A tyrosine sits on a helix of our target, in a surface where isoleucines and a methionine mingle with charged side chains. The target is an HTH araC/xylS-type domain-containing protein from Paenibacillus sp. Leaf72, possibly just one domain of it, and the binder is a nanobody.

Target sequence: MGKIFQLQTREEIIHWFESKLFGPIIKLLSDNSKIQYVKIADRLMNMIHEQYDQEITLELYSKILNYHPVYLSRIFKREIGISFSDYLTDYRMKIAKVMLETTI

Starting nanobody: QVQLQESGGGLVQPGGSLRLSCAASGSVSSILNVGWYRQPPGKQREWVATILDSGRINYADSVKGRFAISRDNAKNTVYLQMNDLKPEDTAVYYCNARYRGGSSWGQGTQVTVSS

Computed backbone of the complex, before any changes:
């Protein structure tokens, strides 16, 4: 009884996560499909490029864009090929290198 | 404004090779990364490979070890060398360039892997 209840609760939590966060969002984006994923990735990229010198996180952007942070993380990696944090670090290093090269 | 033109697609037998080219024109110095994407028949477009301005490269798991992305800055061209091609690699291949404030897509080039 308790073991069966725990499995049902665990499966219900996983199913809730998939159905309430990923399923509806993925369904809506799939209906508008390729354009919508590209637009979200481009918005995240533009925000990074404009705000790289600030403390930025996917949590901050999730509130601005009205998407869950996990979904944004998946979209970013799907469309860019590297994680949000790795891209942000790489971009910051590029800007720092350019600044050092132009200072002398 | 960046304009992209893909080329190099075609029909090839399984195990064969193709090299795709993505030639960029316009404001090419503003490009921050270039990616290859593909859309298999009846499926959503999927990411294949990315090269960042820093030179960092990443591949989708399905193509690692078979595909190689490279860049020739003198020609403003990014290449995708595709080796050991399989029927599941059949798709329209697109390149995408991202820059501050926007992105540009090419028109795509058809790759068909069939015996």
């Amino acid at each position: 009884m308790g073991k069966i209840f725990q499995l049902q609760t665990r499966e219900e939590i996983i199913h809730w996560f998939e159905s309430k966060l990923f399923g509806p969002i993925i369904k809506l984006l799939s209906d508008n499909s390729k354009i919508q994923y590209v637009k979200i990735a481009d918005r995240l990229m533009n925000m990074i490029h404009e705000q790289y010198d600030q403390e930025i996180t996917l949590e901050l952007y999730s509130k601005i864009l009205n998407y869950h942070p996990v979904y944004l993380s998946r979209i970013f990696k799907r469309e860019i090929g590297i994680s949000f944090s790795d891209y942000l670090t790489d971009y910051r290093m590029k800007i720092a290198k350019v600044m050092l090269e132009t200072t002398i | 404004q960046v304009q992209l033109q893909e080329s190099g697609g075609g029909l090839v037998q399984p195990g064969g090779s193709l090299r795709l080219s993505c030639a960029a024109s316009g404001s090419v110095s503003s490009i921050l990364n270039v990616g290859w994407y593909r859309q298999p028949p009846g499926k959503q477009r999927e990411w294949v490979a990315t090269i960042l301005d820093s030179g960092r490269i990443n591949y989708a798991d399905s193509v690692k070890g078979r595909f190689a992305i490279s860049r020739d800055n003198a020609k403003n061209t990014v290449y995708l060398q595709m080796n050991d091609l399989k029927p599941e690699d059949t798709a329209v291949y697109y390149c995408n360039a991202r820059y501050r404030g926007g992105s540009s897509w090419g028109q795509g080039t058809q790759v068909t892997v069939s015996s």

That tyrosine is Y87, with each chain numbered sequentially rather than by an antibody scheme. Every structure and every effect on binding here is computed, not measured. We compare each variant with the baseline, the best design up to that point.

## I57T and Y99W

Would you call I57T with Y99W beneficial, detrimental or neutral? Neutral, by prediction, so the baseline stays. Binder position 57, in CDR2, makes no lasting contact with either side chain, and in CDR3 tryptophan only grazes the target's N46 and H49, as tyrosine does.

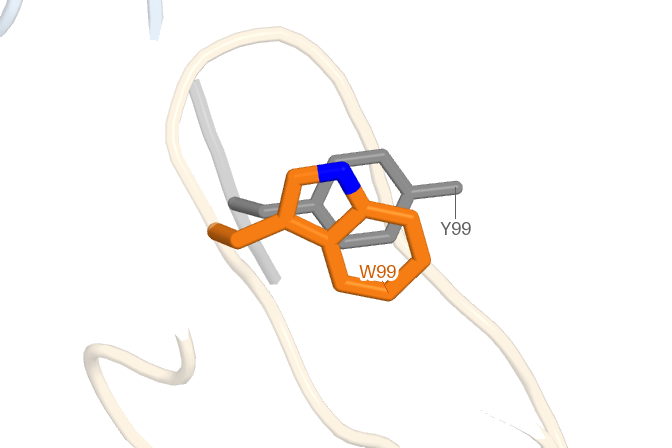
Y99W, with no target residue near enough to draw; in the close-ups, old side chains are gray, new ones orange and target residues blue. The close-ups each come from a single predicted structure, whose polar contacts are dashed; a bond that most other predictions lack is treated as absent in the text.

## S103A

Can you tell me whether S103A tends to improve or spoil binding? In the model it seems to do neither, and it is not kept. Alanine lacks the hydroxyl with which this CDR3 serine hydrogen-bonds to the target's D42, so that bond appears dispensable.

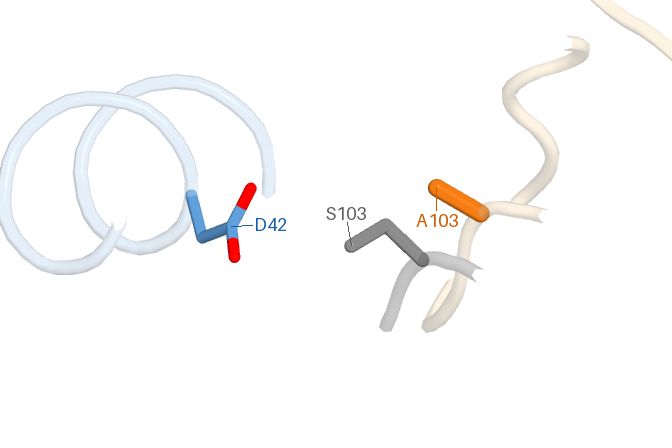
S103A beside the target's D42.

## N58S

What would you expect from N58S? Expect stronger binding, probably, and this becomes the baseline. Both CDR2 side chains hydrogen-bond to the backbone of target G81 and rest against I82, so their own contacts do not explain the gain. The binder's L52 now also reaches target I82, suggesting that a smaller residue lets the loop settle closer.

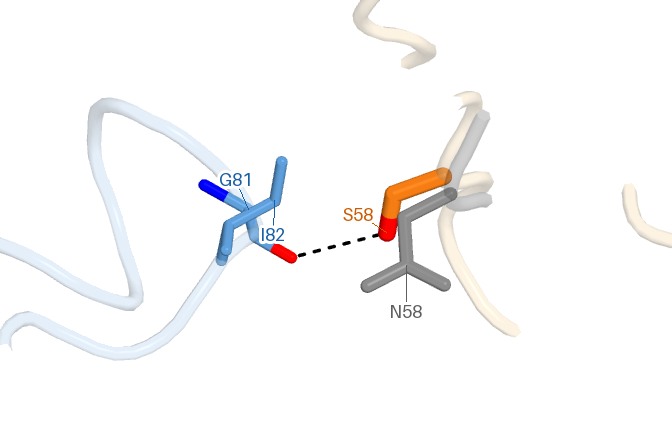
N58S with the target's G81 and I82.

## L52Q and R56F

Does a variant with L52Q and R56F hold on as well as before? No, it is predicted to hold on far less well, and the baseline stands. In the baseline's CDR2, L52 lies against the target's I82, Y87 and D90, while R56 touches I82 and forms a salt bridge with D86. The variant cannot be placed reliably on the target. Losing the hydrophobic side chain, the charge or both could be responsible.

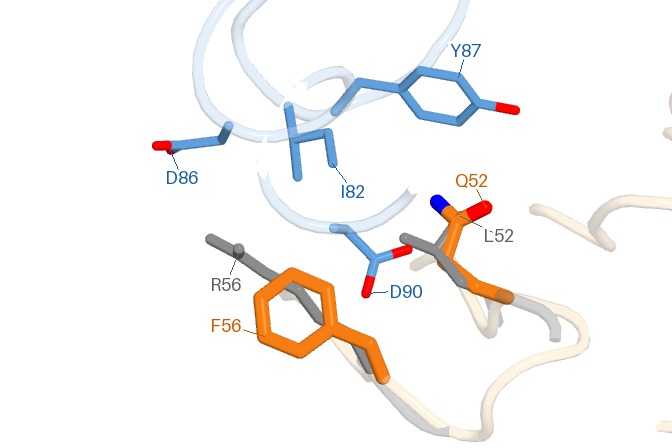
L52Q and R56F with the target's I82, D86, Y87 and D90.

## N33Y

Does N33Y compromise recognition of the target? No, predicted recognition improves, and the mutation is carried forward. Asparagine at this CDR1 position only brushes the target's M45 and Y87. Tyrosine presses against M45 and I80 and hydrogen-bonds to the I80 backbone. A ring that covers hydrophobic surface and ends in a hydroxyl seems well suited here, even though binder R56 loses its salt bridge to target D86.

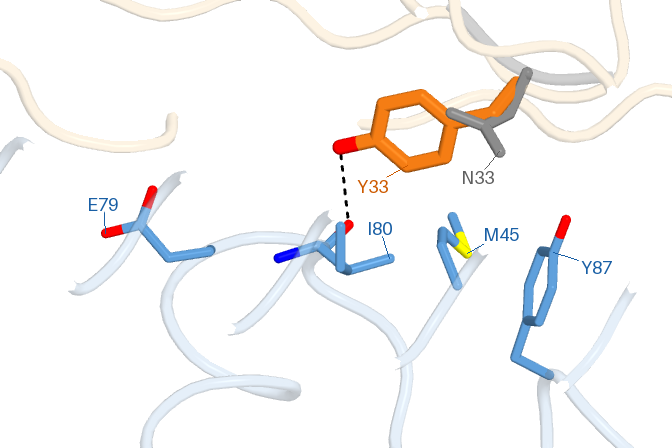
N33Y among the target's M45, E79, I80 and Y87.

## L52K

How does the L52K variant bind compared with the baseline? Far more weakly, the model predicts, so leucine stays. It rests on the target's Y87 and D90, whereas the lysine variant finds no dependable binding position. You might hope for a salt bridge to D90, but burying a charge beside Y87 probably costs too much.

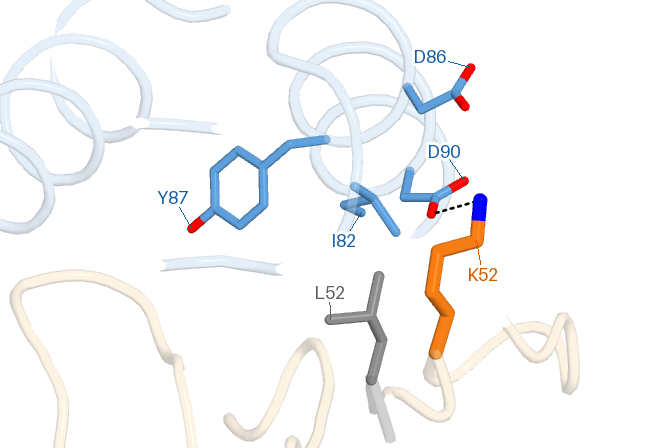
L52K with the target's I82, D86, Y87 and D90.

## Y33G

Which label fits Y33G: beneficial, detrimental or neutral? Detrimental, as computed, and tyrosine is retained. Glycine gives up both the packing against the target's M45 and I80 and the hydrogen bond to the I80 backbone, which supports the idea that this position needs reach.

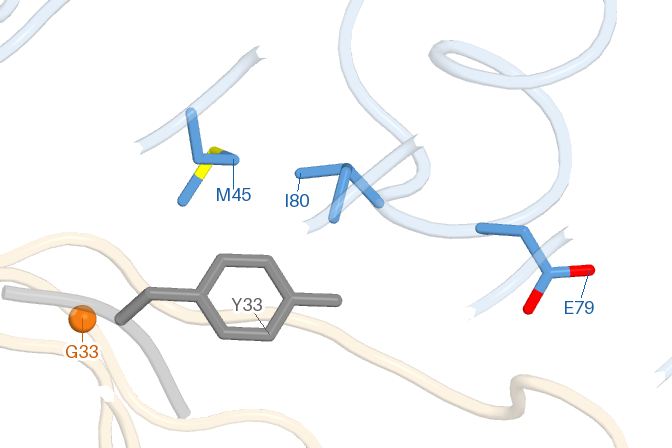
Y33G with the target's M45, E79 and I80.

## L52I

Would you say L52I tends to improve binding or spoil it? Neither, according to the prediction, so the baseline is unchanged. Isoleucine keeps leucine's contacts with the target's Y87 and D90 and adds I82. A hydrophobic side chain of the same size apparently does the same job.

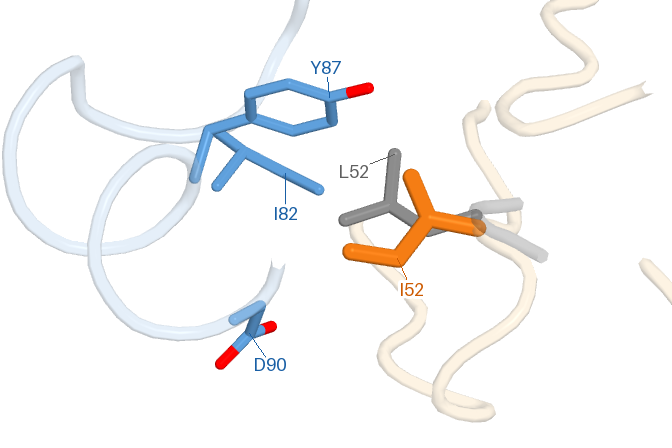
L52I against the target's I82, Y87 and D90.

## S58G

What should we expect if S58G is applied? Expect roughly unchanged binding, and serine stays. Glycine loses the hydrogen bond to the backbone of target G81 and only skims G81 and I82, while binder R56 regains its salt bridge with target D86. Smallness may matter more here than the hydrogen bond, or the changes may offset each other.

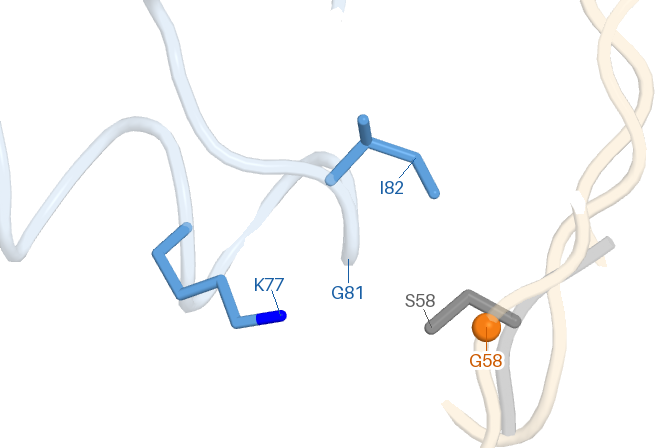
S58G near the target's K77, G81 and I82.

## L52Y

Does the L52Y variant still hold the target as well? No, its predicted hold is much poorer, and it is dropped. Leucine's fit against the target's Y87 and D90 gives way to a complex too uncertain to read contacts from. The likely inference is that this spot cannot accommodate a large ring with a polar tip.

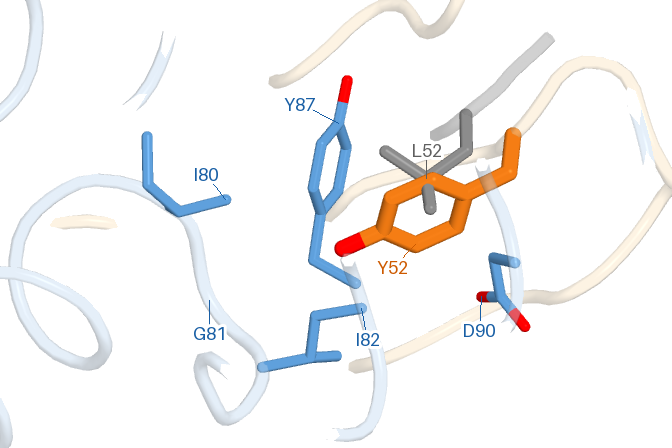
L52Y with the target's I80, G81, I82, Y87 and D90.

## T50A

Is recognition compromised by T50A? No, modelled recognition is about the same, and the baseline keeps threonine. This CDR2 residue hydrogen-bonds to the backbone of target I80 and touches I82, while alanine hardly reaches I80. The binder's framework W47 picks up a bond to that same backbone, which may compensate.

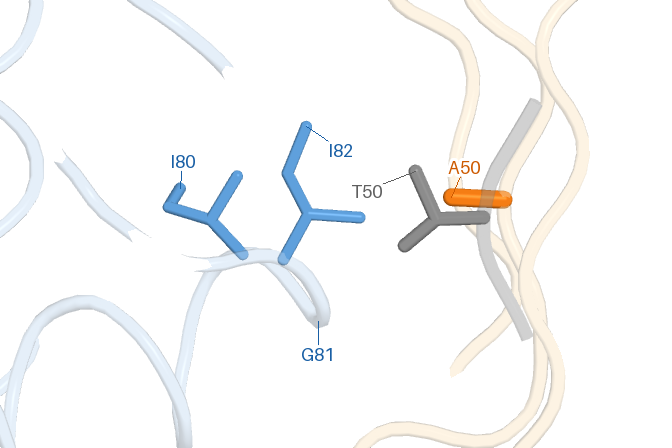
T50A beside the target's I80, G81 and I82.

## R100L

How would you describe binding with R100L? It is predicted to match the baseline, which stays. The CDR3 arginine lies against target H49 and hydrogen-bonds to its backbone and to Y91. Leucine instead nestles against Y91, K94, I95 and V98, in what looks like an even trade of polar for hydrophobic contacts.

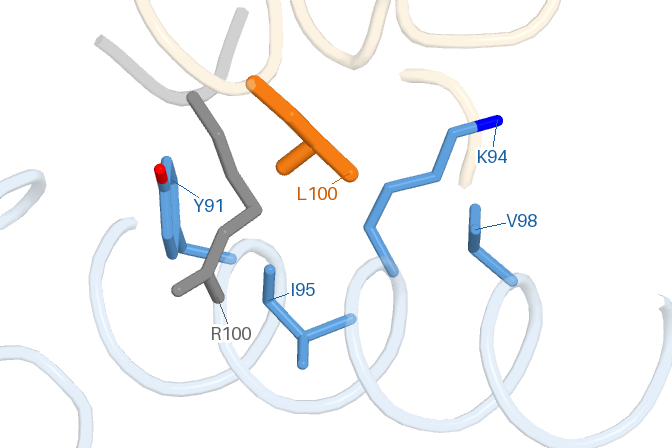
R100L with the target's Y91, K94, I95 and V98, the old binder laid onto the new pose.

## Y33A and S58R

Are Y33A and S58R together beneficial, detrimental or neutral? Strongly detrimental in the prediction, and neither is kept. Alanine loses tyrosine's hold on the target's M45 and I80. Arginine leans on target G81 and I82 but lacks serine's hydrogen bond. Y33G suggests that the missing ring contributes, though we cannot divide the loss between the two mutations.

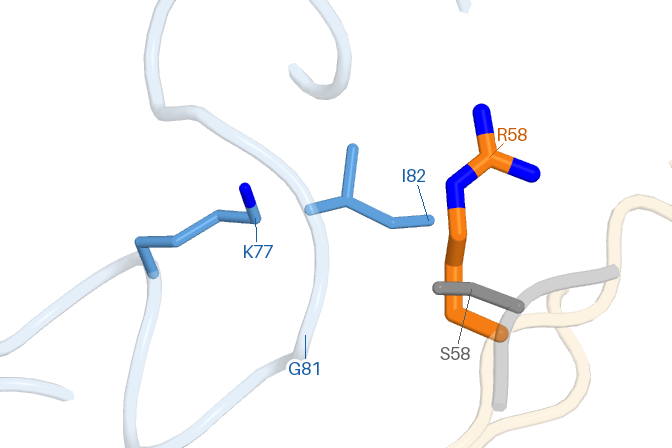
S58R with the target's K77, G81 and I82.

## L32V and R98W

Could you tell me whether L32V with R98W tends to improve or spoil binding? It tends to improve predicted binding, and both mutations join the baseline. In CDR1, valine keeps leucine's contacts with the target's Y91 and K94 but exchanges H49 for Y87. In CDR3, tryptophan gives up arginine's salt bridge to target D42 and its contact with I80, and lies across M45, N46 and H49. Binder Y33 also gains contact with target Y87. A broad ring may suit this helical surface better than a charge, but neither mutation can take the credit alone.

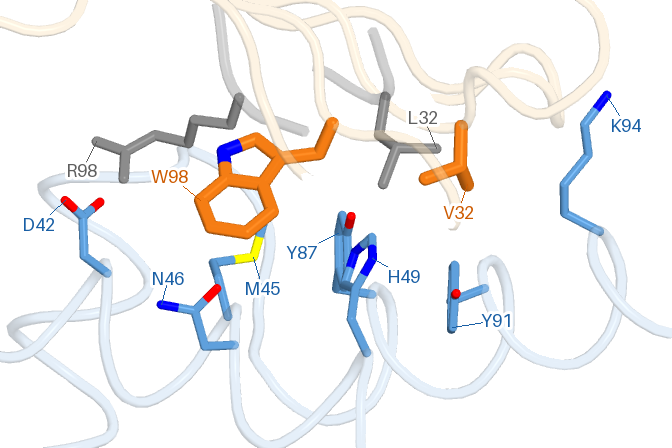
L32V and R98W with the target's D42, M45, N46, H49, Y87, Y91 and K94.

## D53N

What do you expect D53N to do? Expect weaker binding, likely, so aspartate remains. Both CDR2 side chains touch the target's K94, but only aspartate forms a salt bridge with it. Because asparagine is nearly the same shape, the comparison points to the charge itself.

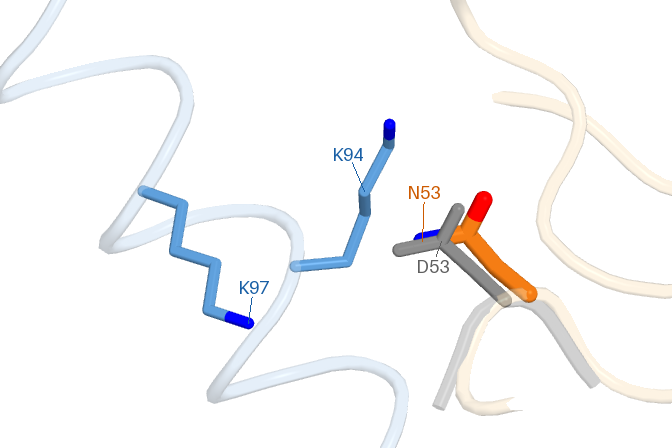
D53N beside the target's K94 and K97.

## Y33A and W98R

With Y33A and W98R, does the binder hold on as well as before? No, its computed hold is far weaker, and the baseline stands. Arginine recovers the salt bridge to target D42 but leaves N46 and H49, alanine abandons I80 and Y87, and binder V32 slips off target Y91 and K94. The salt bridge apparently cannot make up for removing both rings, whose separate costs are unknown.

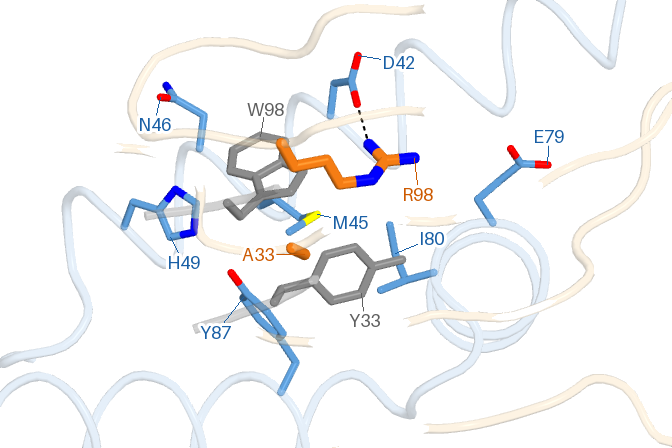
W98R and Y33A with the target's D42, M45, N46, H49, E79, I80 and Y87.

## S29G

Does S29G compromise recognition? No, it is predicted to be essentially unaffected, and serine stays. This CDR1 position hydrogen-bonds to the target's K94 through its own backbone, which glycine does as well.

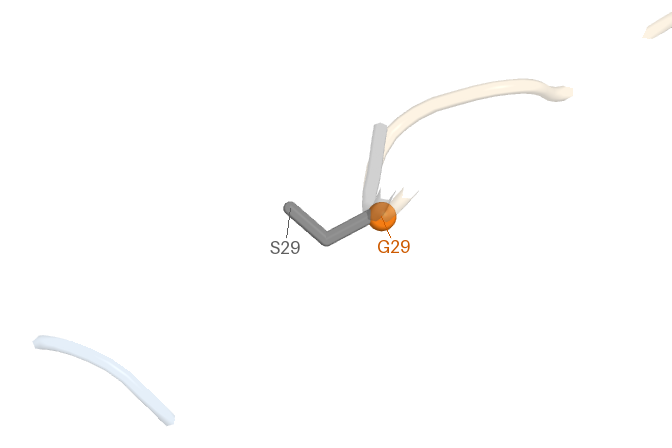
S29G, with no target residue close enough to draw.

## Y33S

How does the Y33S variant compare with the baseline? It is predicted to bind more weakly and is not adopted. Tyrosine lies against the target's I80 and Y87 and bonds to the I80 backbone, whereas serine scarcely meets M45 and Y87. A hydroxyl seems to be of little use without the ring that carries it to the target.

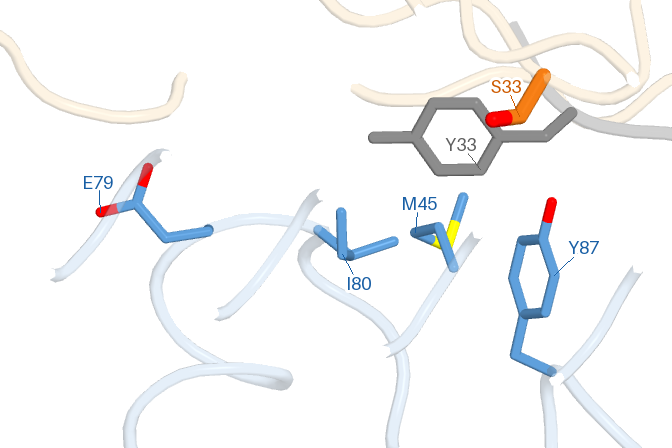
Y33S with the target's M45, E79, I80 and Y87.

## What the target wants

The best design carries L32V, N33Y, N58S and R98W. It is predicted to bind far better than the starting nanobody, with a confidently modelled interface.

Final sequence: QVQLQESGGGLVQPGGSLRLSCAASGSVSSIVYVGWYRQPPGKQREWVATILDSGRISYADSVKGRFAISRDNAKNTVYLQMNDLKPEDTAVYYCNAWYRGGSSWGQGTQVTVSS

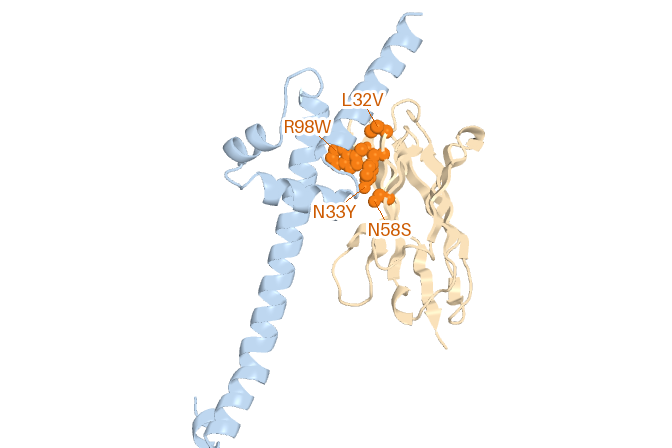
The whole final complex, with the target pale blue, the binder pale orange and the side chains that differ from the start as orange spheres.

So what do the predictions favor? They favor covering the target's hydrophobic I80, I82 and Y87, with a tyrosine at binder position 33 that also reaches the I80 backbone, and leucine or isoleucine at 52. They favor a negative charge at binder position 53, facing target K94, and a small residue at 58, beside target G81. As a pair, the binder's V32 and W98 extend the cover over target Y91 and the helix bearing M45, N46 and H49.

Binder positions 29, 50, 57, 99, 100 and 103 tolerate the mutations tried, so a modelled hydrogen bond is not always a necessary one. The changes to avoid, on these predictions, are shrinking the binder's Y33, neutralizing its D53, and putting a charged or bulky aromatic side chain in place of its L52.